Substitutions in an antibody Fv against the protease Prp

This site on Prp, the ribosomal processing cysteine protease of Mollicutes, poses a problem of mixed chemistry. Across a helix, neighbouring strands and their loops, leucines and valines lie interspersed with acidic and basic side chains. A binder has to cover the nonpolar patches while accommodating charges of both signs and exposed backbone groups.

Target sequence: MIKIVIKYNDKNIEQFNISGHANAGPYGQDLVCAAITGIVSGALNALDINYRDKVRLEVLDNEVIIQALDLNDKHLQTMLNMLKIQIHTITTQYPKNTQFKEVS

Starting Fv: VH: QVQLVQSGAEVKKPGASVKVSCKAFGYTFTDAYIHWVRQAPGQGLEWVGWIYPGSGDTNYAQKFQGRVTMTRDTSISTAYMELSRLRSDDTAVYYCARQMKYNRRFDIWGQGTMVTVSS VL: DIQMTQSPSSVSASVGDRVTIACRASESVFKQLNWYQQRPGKAPQLLIYAASFLHSGVPSRFSGSGSGTDFTLTINSLQPEDFATYYCQQSKSDSWTFGGGTKLEIK

Predicted starting complex, target first:
Amino acid sequence: MIKIVIKYNDKNIEQFNISGHANAGPYGQDLVCAAITGIVSGALNALDINYRDKVRLEVLDNEVIIQALDLNDKHLQTMLNMLKIQIHTITTQYPKNTQFKEVS
Amino acid sequence: QVQLVQSGAEVKKPGASVKVSCKAFGYTFTDAYIHWVRQAPGQGLEWVGWIYPGSGDTNYAQKFQGRVTMTRDTSISTAYMELSRLRSDDTAVYYCARQMKYNRRFDIWGQGTMVTVSS
Amino acid sequence: DIQMTQSPSSVSASVGDRVTIACRASESVFKQLNWYQQRPGKAPQLLIYAASFLHSGVPSRFSGSGSGTDFTLTINSLQPEDFATYYCQQSKSDSWTFGGGTKLEIK
């Protein structure tokens, strides 16, 4: 199961936690992992290129953390909201393989 | 278990070259940078440069430009640092350290390789 | 390159004491600052990253704070194994500059 937790500070996205254990599931779970990995890898690269000073990026064995260090940058928030929507598009399609949670 | 294992101590004369190896275990070698950091006896830590084994790209501290070459062999998960035209002030312990691609920190260090340059 | 200045260069303390170590950057590194511990004869080990986050397995008596140019490492209730040299490192720029180190000695 892939777990996504999005933490808010007021109305702004503060942090993504994306985690999951690779259970060798058949078709559905492999496709979901590939889709989330593609989305997240692209976001990591874009944030590293364009917002290195304003984000904390962590890629661990089975967890990715993306944290906004400057919550008031409107362009960064736009990029983080795009990431949220891209992830949620996948989790809505595959509710058995994903957990999507927003917290304050 | 994730670890970096370095080659043994070296004794060299001024003007020679040294090549230190760093073998990676327990992770995908091409997913992380390998940094080299040196420490002269009784002194602090000094960054030498990095290699990204996935691409072979390198970046060297300006102090070492023209004297250091970093390479890797992905088939044996091993990074190398070669320092040429050695001087006595190159005497130091040389460490390799891992930086996972987006994690801006050195989370795993090799045991160090003592390089002694004496006439 | 971004220059990193540590103070003090050494400190004597007793088991159970609280110690603070300062690190200053020559320009803002935001929160891109790491702390390493080096015990005598050993390789450095990661202690704290992104100014305040403990690396896996690091005891909670260690804490980091600061942003911009001024950073602090705090060790609450020193243990015998904490007598070591501590280095800060900026991780904002591709020069990866270390501070000069702070040697923590038993009093």
């Amino acid at each position: 199961m892939i777990k996504i937790v999005i933490k808010y500070n007021d109305k702004n996205i503060e942090q993504f936690n994306i985690s999951g254990h690779a259970n060798a599931g058949p078709y559905g779970q492999d496709l979901v992992c590939a889709a989330i990995t593609g989305i997240v890898s692209g976001a990591l690269n874009a944030l590293d290129i364009n917002y290195r000073d304003k984000v904390r990026l962590e890629v661990l064995d089975n967890e990715v953390i993306i944290q906004a260090l400057d919550l008031n940058d409107k362009h960064l928030q736009t990029m983080l909201n795009m990431l949220k929507i891209q992830i949620h598009t996948i989790t809505t399609q595959y509710p058995k393989n994903t957990q999507f949670k927003e917290v304050s | 278990q994730v670890q970096l294992v370095q080659s043994g101590a070296e004794v060299k004369k001024p003007g020679a070259s040294v090549k230190v190896s760093c073998k990676a275990f327990g992770y995908t070698f091409t997913d992380a940078y390998i940094h080299w950091v040196r420490q002269a006896p009784g002194q602090g830590l000094e960054w030498v440069g990095w290699i990204y084994p996935g691409s072979g790209d390198t970046n060297y501290a300006q102090k070492f430009q023209g004297r250091v070459t970093m390479t890797r062999d992905t088939s044996i998960s091993t990074a190398y640092m070669e320092l040429s035209r050695l001087r006595s002030d190159d005497t130091a312990v040389y460490y390799c350290a891992r930086q996972m691609k987006y994690n801006r920190r050195f989370d795993i260090w090799g045991q160090g390789t003592m390089v002694t340059v004496s006439s | 390159d971004i220059q990193m200045t540590q103070s003090p260069s050494s400190v004597s303390a007793s088991v159970g004491d609280r110690v603070t170590i300062a690190c200053r950057a020559s320009e803002s590194v935001f929160k891109q600052l790491n702390w390493y511990q080096q015990r005598p004869g050993k390789a450095p080990q990661l202690l704290i990253y992104a100014a305040s986050f403990l690396h896996s397995g690091v005891p909670s008596r260690f804490s980091g704070s600061g942003s911009g140019t001024d950073f602090t490492l705090t060790i609450n209730s020193l243990q015998p194994e904490d007598f070591a040299t501590y280095y800060c490192q900026q991780s904002k720029s591709d020069s990866w500059t270390f501070g000069g180190g702070t040697k923590l000695e038993i009093k």

Structures and changes in binding alike are predicted here, and none is measured. Numbering runs sequentially along each chain rather than by an antibody scheme. Binder residues are marked heavy or light, and all others belong to the target.

At the start, CDR-H3 lays heavy Tyr102 across the helix and a strand, while heavy Arg105 pairs with Glu58. The light chain meets the stretch from Arg52 to Glu58, along with Leu69. Each candidate is made from, and compared with, the best design so far, called the template.

1. Light D94R has a likely positive binding outlook. In CDR-L3, light Asp94 makes no persistent contact, and the arginine only grazes target Arg52, while heavy Asn103 slips off Glu58. Bringing two positive charges together is hardly an obvious gain, and the contacts do not explain it. This candidate becomes the template.

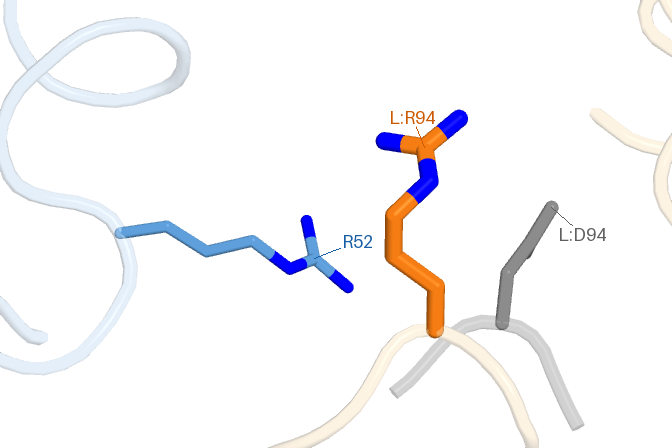
Light D94R beside target Arg52, with the old side chain gray, the new one orange and target residues blue. Each close-up shows one of several predicted models, with close polar atoms joined by dashes; the discussion ignores those that don't recur across predictions.

2. The predicted outcome of heavy R104D + heavy R105Y + light R94Q is a greatly destabilized complex. In the template, heavy Arg104 lies against Arg52 and hydrogen-bonds to its backbone, heavy Arg105 forms a salt bridge with Glu58, and light Arg94 brushes Arg52. The candidate cannot be placed reliably. Losing the polar CDR-H3 contacts is a plausible cause, though the substitutions cannot be separated.

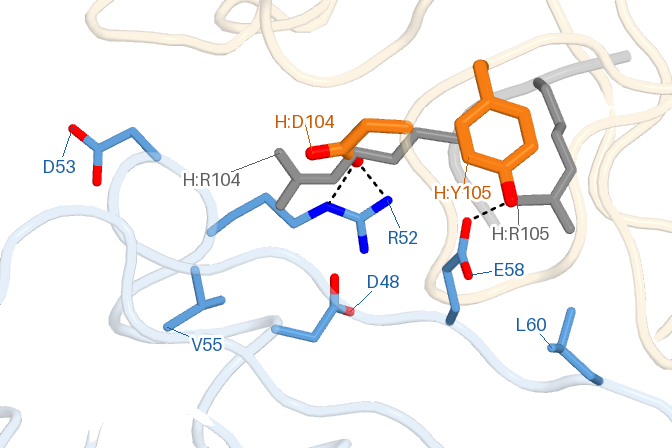
Heavy R104D + heavy R105Y near target Asp48, Arg52 and Glu58.

3. The heavy N103R + light F30D + light K92R form is predicted to grip the target far less tightly. Beforehand, heavy Asn103 hydrogen-bonds to the Val59 backbone, light Phe30 skims Asp53 and Leu69, and light Lys92 rests on Asp53. With three loops altered and no trustworthy bound structure, this candidate alone cannot locate the damage.

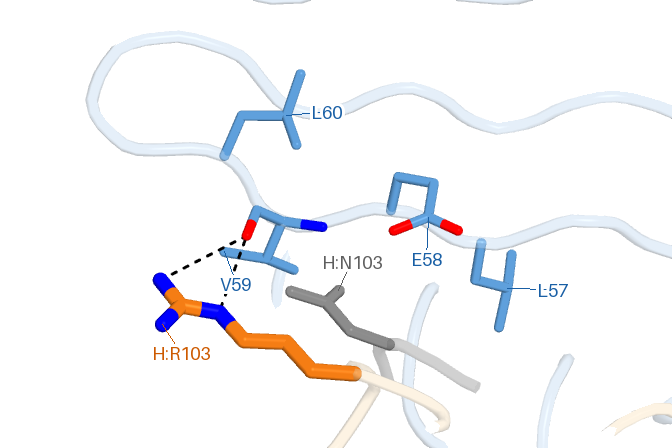
Heavy N103R alongside target Leu57, Glu58, Val59 and Leu60.

4. For heavy K101E + heavy R104K + light K92R, the predicted binding outlook is strongly negative. The original residues meet Asn45 (only faintly), Arg52 and Asp53, respectively, and the new contacts cannot be assigned. Charge reversal at heavy 101 may be costly, but so may the substitution at heavy 104, since lysine keeps arginine's charge without its flat, hydrogen-bonding guanidinium group.

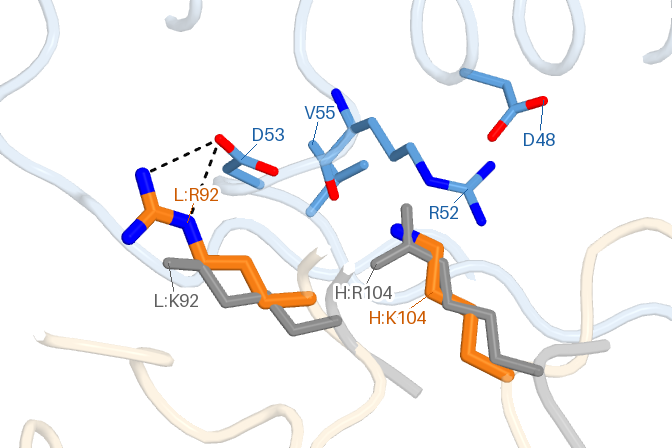
Heavy R104K + light K92R with target Asp48, Arg52, Asp53 and Val55.

5. Heavy N103R alone is computed to destabilize the complex severely. Heavy Asn103 sits against Val59 and bonds to its backbone, whereas the arginine version finds no dependable binding position. A long, charged side chain probably fits poorly so close to the strand. This substitution could by itself account for candidate 3, although that does not clear its companions there.

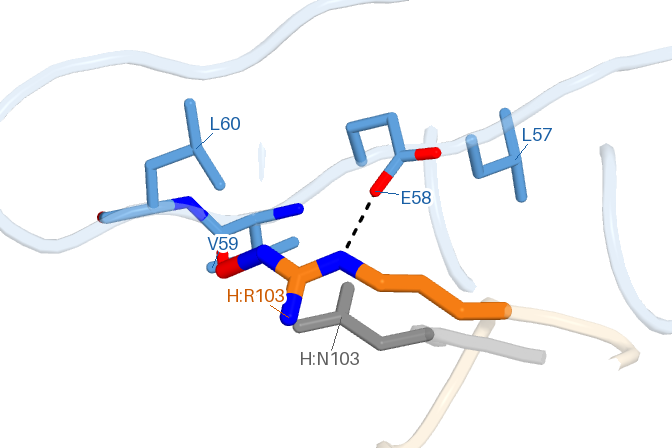
Heavy N103R and the target segment from Leu57 to Leu60.

6. With heavy N103H + light S91G + light S93T, the binder is expected to grip more tightly. Heavy His103 keeps the Val59 backbone bond and leans on Glu58, which light Tyr49 releases. Heavy Lys101 and heavy Tyr102 gain hydrogen bonds to Asn45, while both substituted CDR-L3 positions lose their faint contact with Arg52. The imidazole plausibly helps by combining hydrogen bonding with a flat packing face, but its share is not isolated here. All three substitutions enter the template.

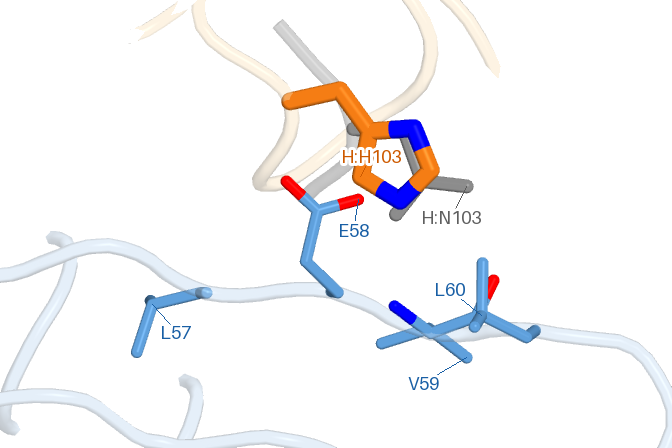
Heavy N103H next to target Leu57, Glu58, Val59 and Leu60.

7. The binding outlook for light F30Y is likely neutral. This CDR-L1 ring lies against Lys54 and Asp70 in the current template, and against Asp53 and Lys54 as tyrosine. Heavy His103 gains a hydrogen bond to Glu58, but heavy Lys101 loses its bond to Asn45 and light Gln32 leaves Leu69. The exchanges appear to balance, and the template stays.

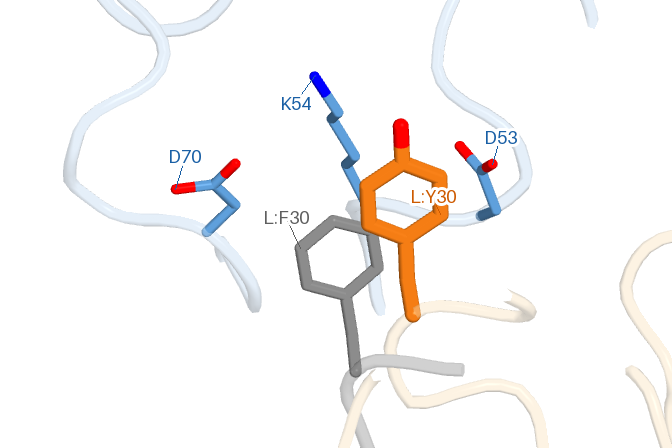
Light F30Y among target Asp53, Lys54 and Asp70.

8. Heavy H103N + light F30Y + light K31I leaves the modelled stability of the complex about unchanged. Heavy Asn103 holds the Val59 backbone but gives up Glu58, and the CDR-H3 hydrogen bonds to Asn45 disappear. Meanwhile light Tyr30 trades Lys54 for Leu69, and light Ile31 keeps Leu69 while reaching Arg56. Light-chain gains may be offsetting heavy-chain losses. Nothing is carried forward.

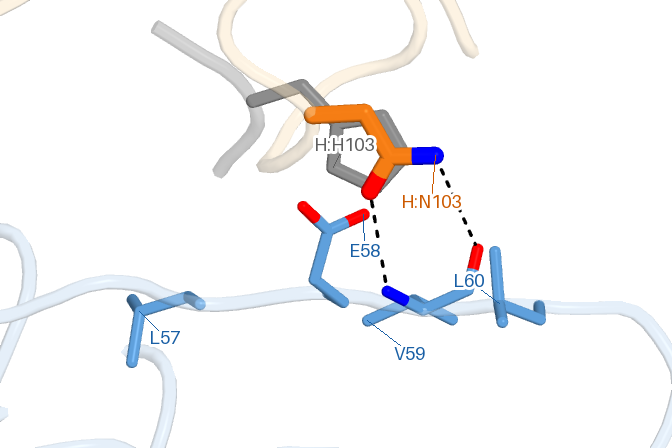
Heavy H103N beside target Leu57, Glu58, Val59 and Leu60.

9. The heavy H103N form is predicted to hold the target less tightly. Again the Val59 bond survives while this position loses Glu58, though light Tyr49 returns to that residue. Heavy Lys101 also loses its bond to Asn45, and light Gln32 its bond to the Arg52 backbone. Histidine stays in the template. The comparison suggests that the light-chain pair in candidate 8 made up for a real deficit.

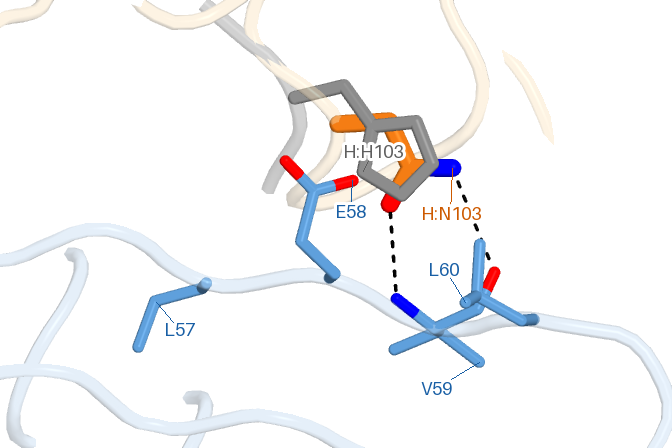
Heavy H103N with the target stretch from Leu57 to Leu60.

10. Heavy Y33F + heavy Y102R + light F30Y has a sharply negative computed outlook. Heavy Tyr33 only brushes Arg52, and the light substitution is neutral alone, so suspicion falls on heavy Tyr102. It covers Leu44, Asn45, Asp48, Leu57 and Val59 and hydrogen-bonds to Asn45. Arginine would put a charge on that largely nonpolar surface, but no reliable complex emerges to check this inference.

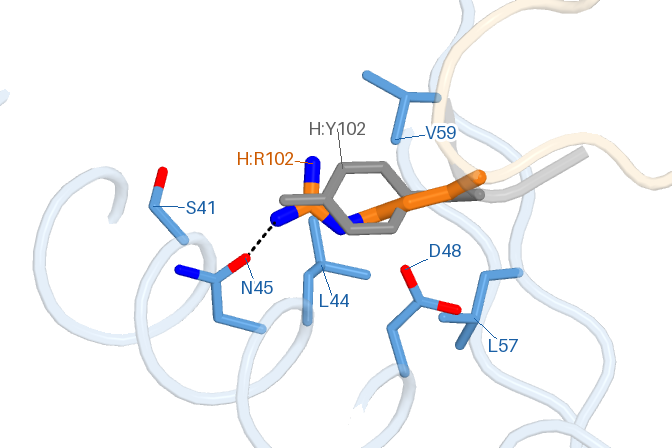
Heavy Y102R amid target Leu44, Asn45, Asp48, Leu57 and Val59.

11. The predicted outcome of light F30Y + light K31I + light R94S is a greatly stabilized complex. Light Tyr30 shifts from Lys54 to Leu69 while retaining Asp70, and light Ile31 offers Leu69 a wholly nonpolar neighbour in place of lysine. Light Ser94 makes no lasting contact but removes a positive charge near Arg52. Light Gln32 exchanges its Arg52 backbone bond for contact with Arg56. Better burial of Leu69 and reduced repulsion may both contribute, and the three substitutions pass into the template together.

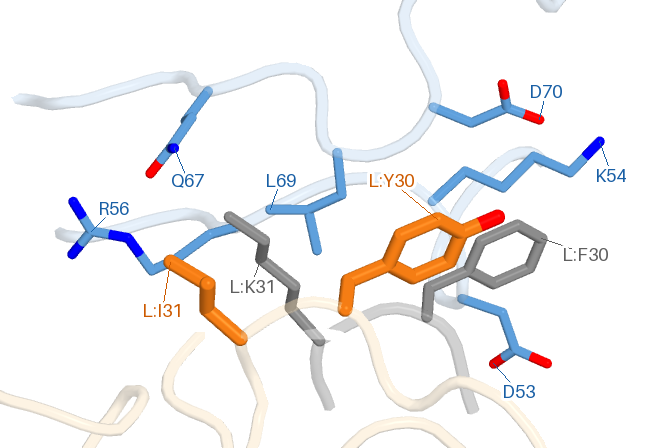
Light F30Y + light K31I near target Lys54, Arg56, Leu69 and Asp70.

12. The heavy K101L + heavy H103K + light I31F form is expected to grip much more weakly. Its placement is uncertain, so only the old contacts offer clues. Leucine cannot reproduce the side-chain hydrogen bonding of heavy Lys101, a partner of Asn45. Lysine lacks the ring that heavy His103 presents near Glu58, and phenylalanine at light 31 may crowd Leu69. Any of these could contribute.

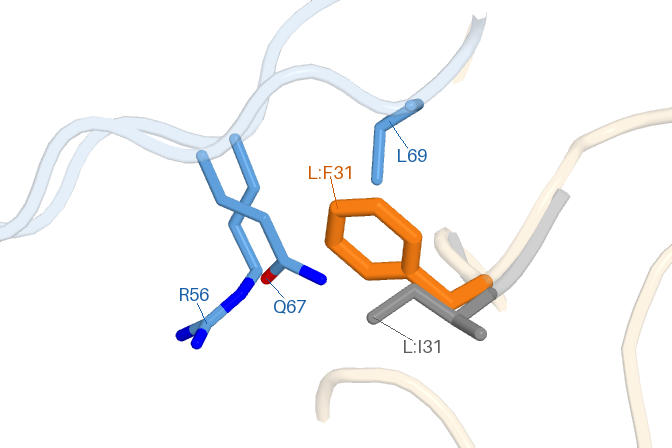
Light I31F, laid onto the earlier design's pose, with target Arg56, Gln67 and Leu69.

13. For light Y30D + light Q32N + light Y49R, the modelled binding outlook is very negative. In the template, light Tyr30 covers Leu69 and Asp70, light Gln32 bonds to the Val55 backbone while touching Arg56 and Leu69, and light Tyr49 just reaches Glu58. No convincing arrangement replaces these. Aspartate may repel Asp70, and the shorter asparagine may fall short of Val55, but neither is tested alone.

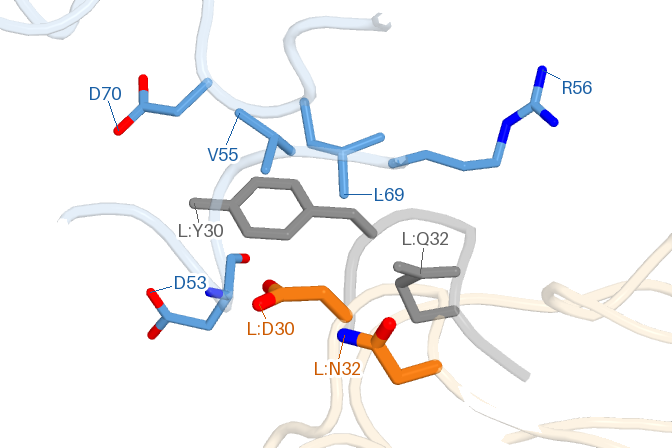
Light Y30D + light Q32N with target Val55, Arg56, Leu69 and Asp70.

14. Light Y30G is computed to destabilize the complex substantially. Contact with Leu69 and Asp70 goes with the ring, leaving glycine in marginal contact with Asp53. Light Gln32 turns from Arg56 and Leu69 to Arg52, bonding to its backbone, and light Ile31 forms a main-chain hydrogen bond with Asp53. These bonds apparently cannot repay the lost packing, and glycine may also loosen the loop.

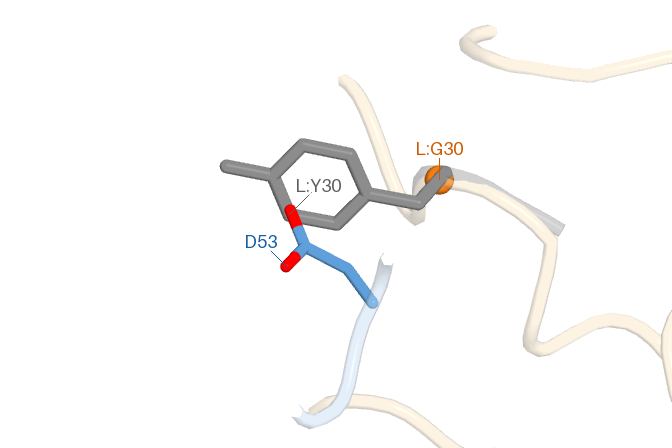
Light Y30G near target Asp53, with the old binder laid onto the new pose.

15. With heavy H103L + light Y30W + light F53Y, the predicted grip is far looser. The template residues engage Glu58 and Val59, Leu69 and Asp70, and Arg56, respectively, while their replacements cannot be positioned with confidence. Leucine has no polar side-chain group to offer the Val59 backbone, and tryptophan may be too bulky. The effect of the new hydroxyl in CDR-L2 remains unknown.

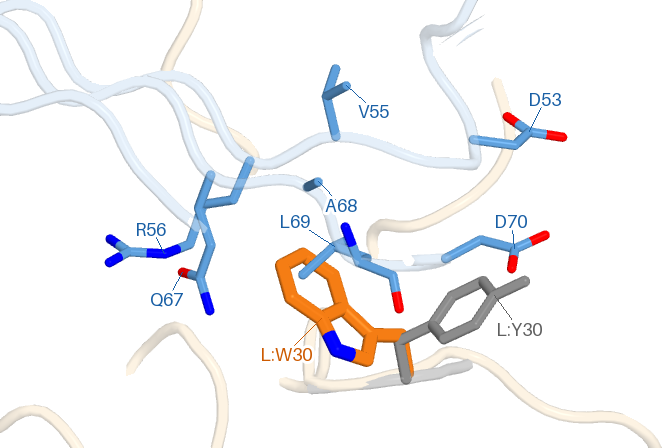
Light Y30W, laid onto the earlier design's pose, with target Asp53, Leu69 and Asp70.

16. Light K92R has a likely neutral binding outlook. Lysine and arginine both rest against Asp53, and either puts a long, positive side chain beside that acidic loop residue. This hints that the other substitutions drive the losses in candidates 3 and 4, although the background there differs. The template keeps lysine.

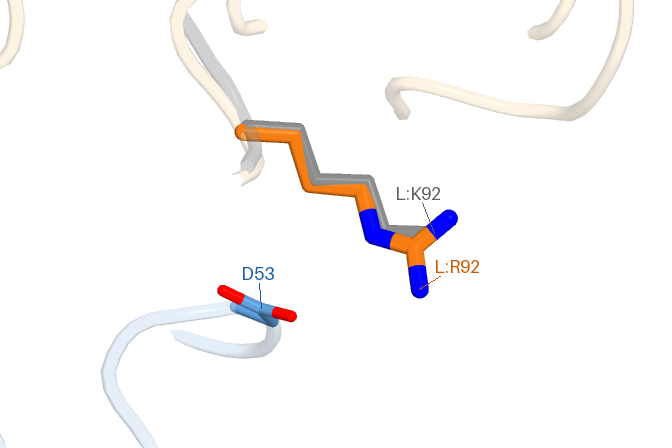
Light K92R beside target Asp53.

17. The expected outcome of light Y30V is a less stable complex. Valine retains Leu69 but no longer reaches Asp70, and light Gln32 loses Arg56. The penalty is smaller than with glycine, consistent with a small nonpolar side chain supplying part of the surface that the ring provides.

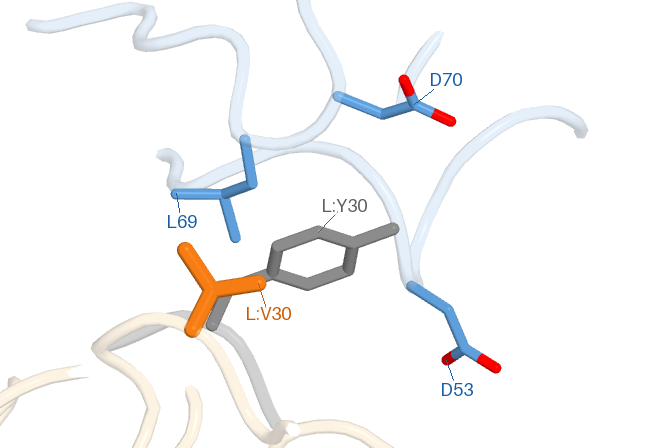
Light Y30V with target Asp53, Leu69 and Asp70.

18. The light Y49D form is predicted to grip far less tightly. This framework tyrosine hardly meets Glu58, whereas aspartate makes a salt bridge with Arg56 but sits close to the negative charge of Glu58. Heavy Arg105 now lies near Arg56, another like-charge pairing, and light Gln32 parts from Arg56 and Leu69. Repulsion and lost packing seem to outweigh both the salt bridge and new CDR-L1 hydrogen bonds to the Leu69 and Arg52 backbones.

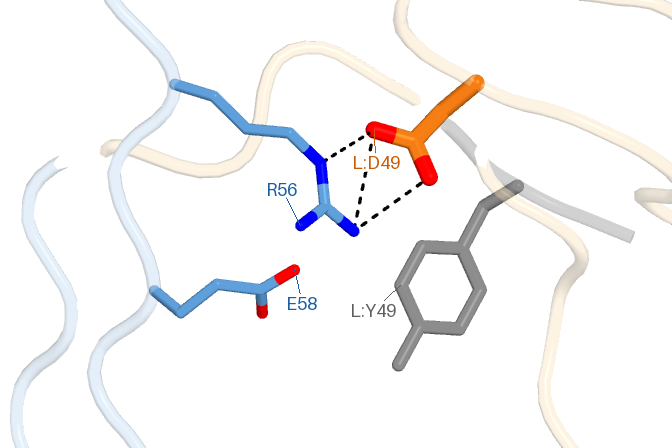
Light Y49D with target Arg56 and Glu58.

The best design overall is candidate 11, with a confidently modelled interface and far better predicted binding than the start. It carries heavy N103H + light F30Y + light K31I + light S91G + light S93T + light D94S.

Final Fv: VH: QVQLVQSGAEVKKPGASVKVSCKAFGYTFTDAYIHWVRQAPGQGLEWVGWIYPGSGDTNYAQKFQGRVTMTRDTSISTAYMELSRLRSDDTAVYYCARQMKYHRRFDIWGQGTMVTVSS VL: DIQMTQSPSSVSASVGDRVTIACRASESVYIQLNWYQQRPGKAPQLLIYAASFLHSGVPSRFSGSGSGTDFTLTINSLQPEDFATYYCQQGKTSSWTFGGGTKLEIK

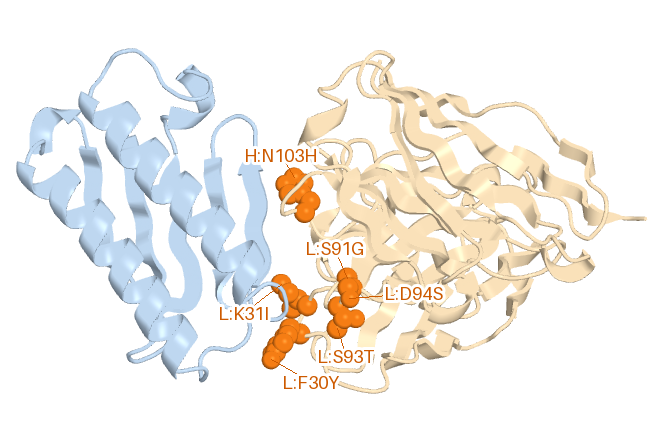
The whole final complex, with the target pale blue, the binder pale orange and side chains that differ from the start as orange spheres.

On the heavy chain, the predictions favor a CDR-H3 that joins aromatic packing to hydrogen bonding. Heavy Tyr102 spans the nonpolar surface between helix and strand, and heavy His103, preferred over asparagine, engages Glu58 and the Val59 backbone. Heavy Lys101, heavy Arg104 and heavy Arg105 meet Asn45, Arg52 and Glu58 and look worth keeping, although, like heavy Tyr102, they are replaced only in combinations.

On the light chain, they favor tyrosine or phenylalanine at light 30 and probably isoleucine at light 31, beside Leu69. The best model also retains light Gln32 on the Val55 backbone and light Phe53 against Arg56, with a small, neutral residue at light 94. Either lysine or arginine serves at light 92. The predictions argue against arginine at heavy 103, against replacing the ring at light 30 with a small residue, and against aspartate at light 49, where pairing with Arg56 also means approaching Glu58.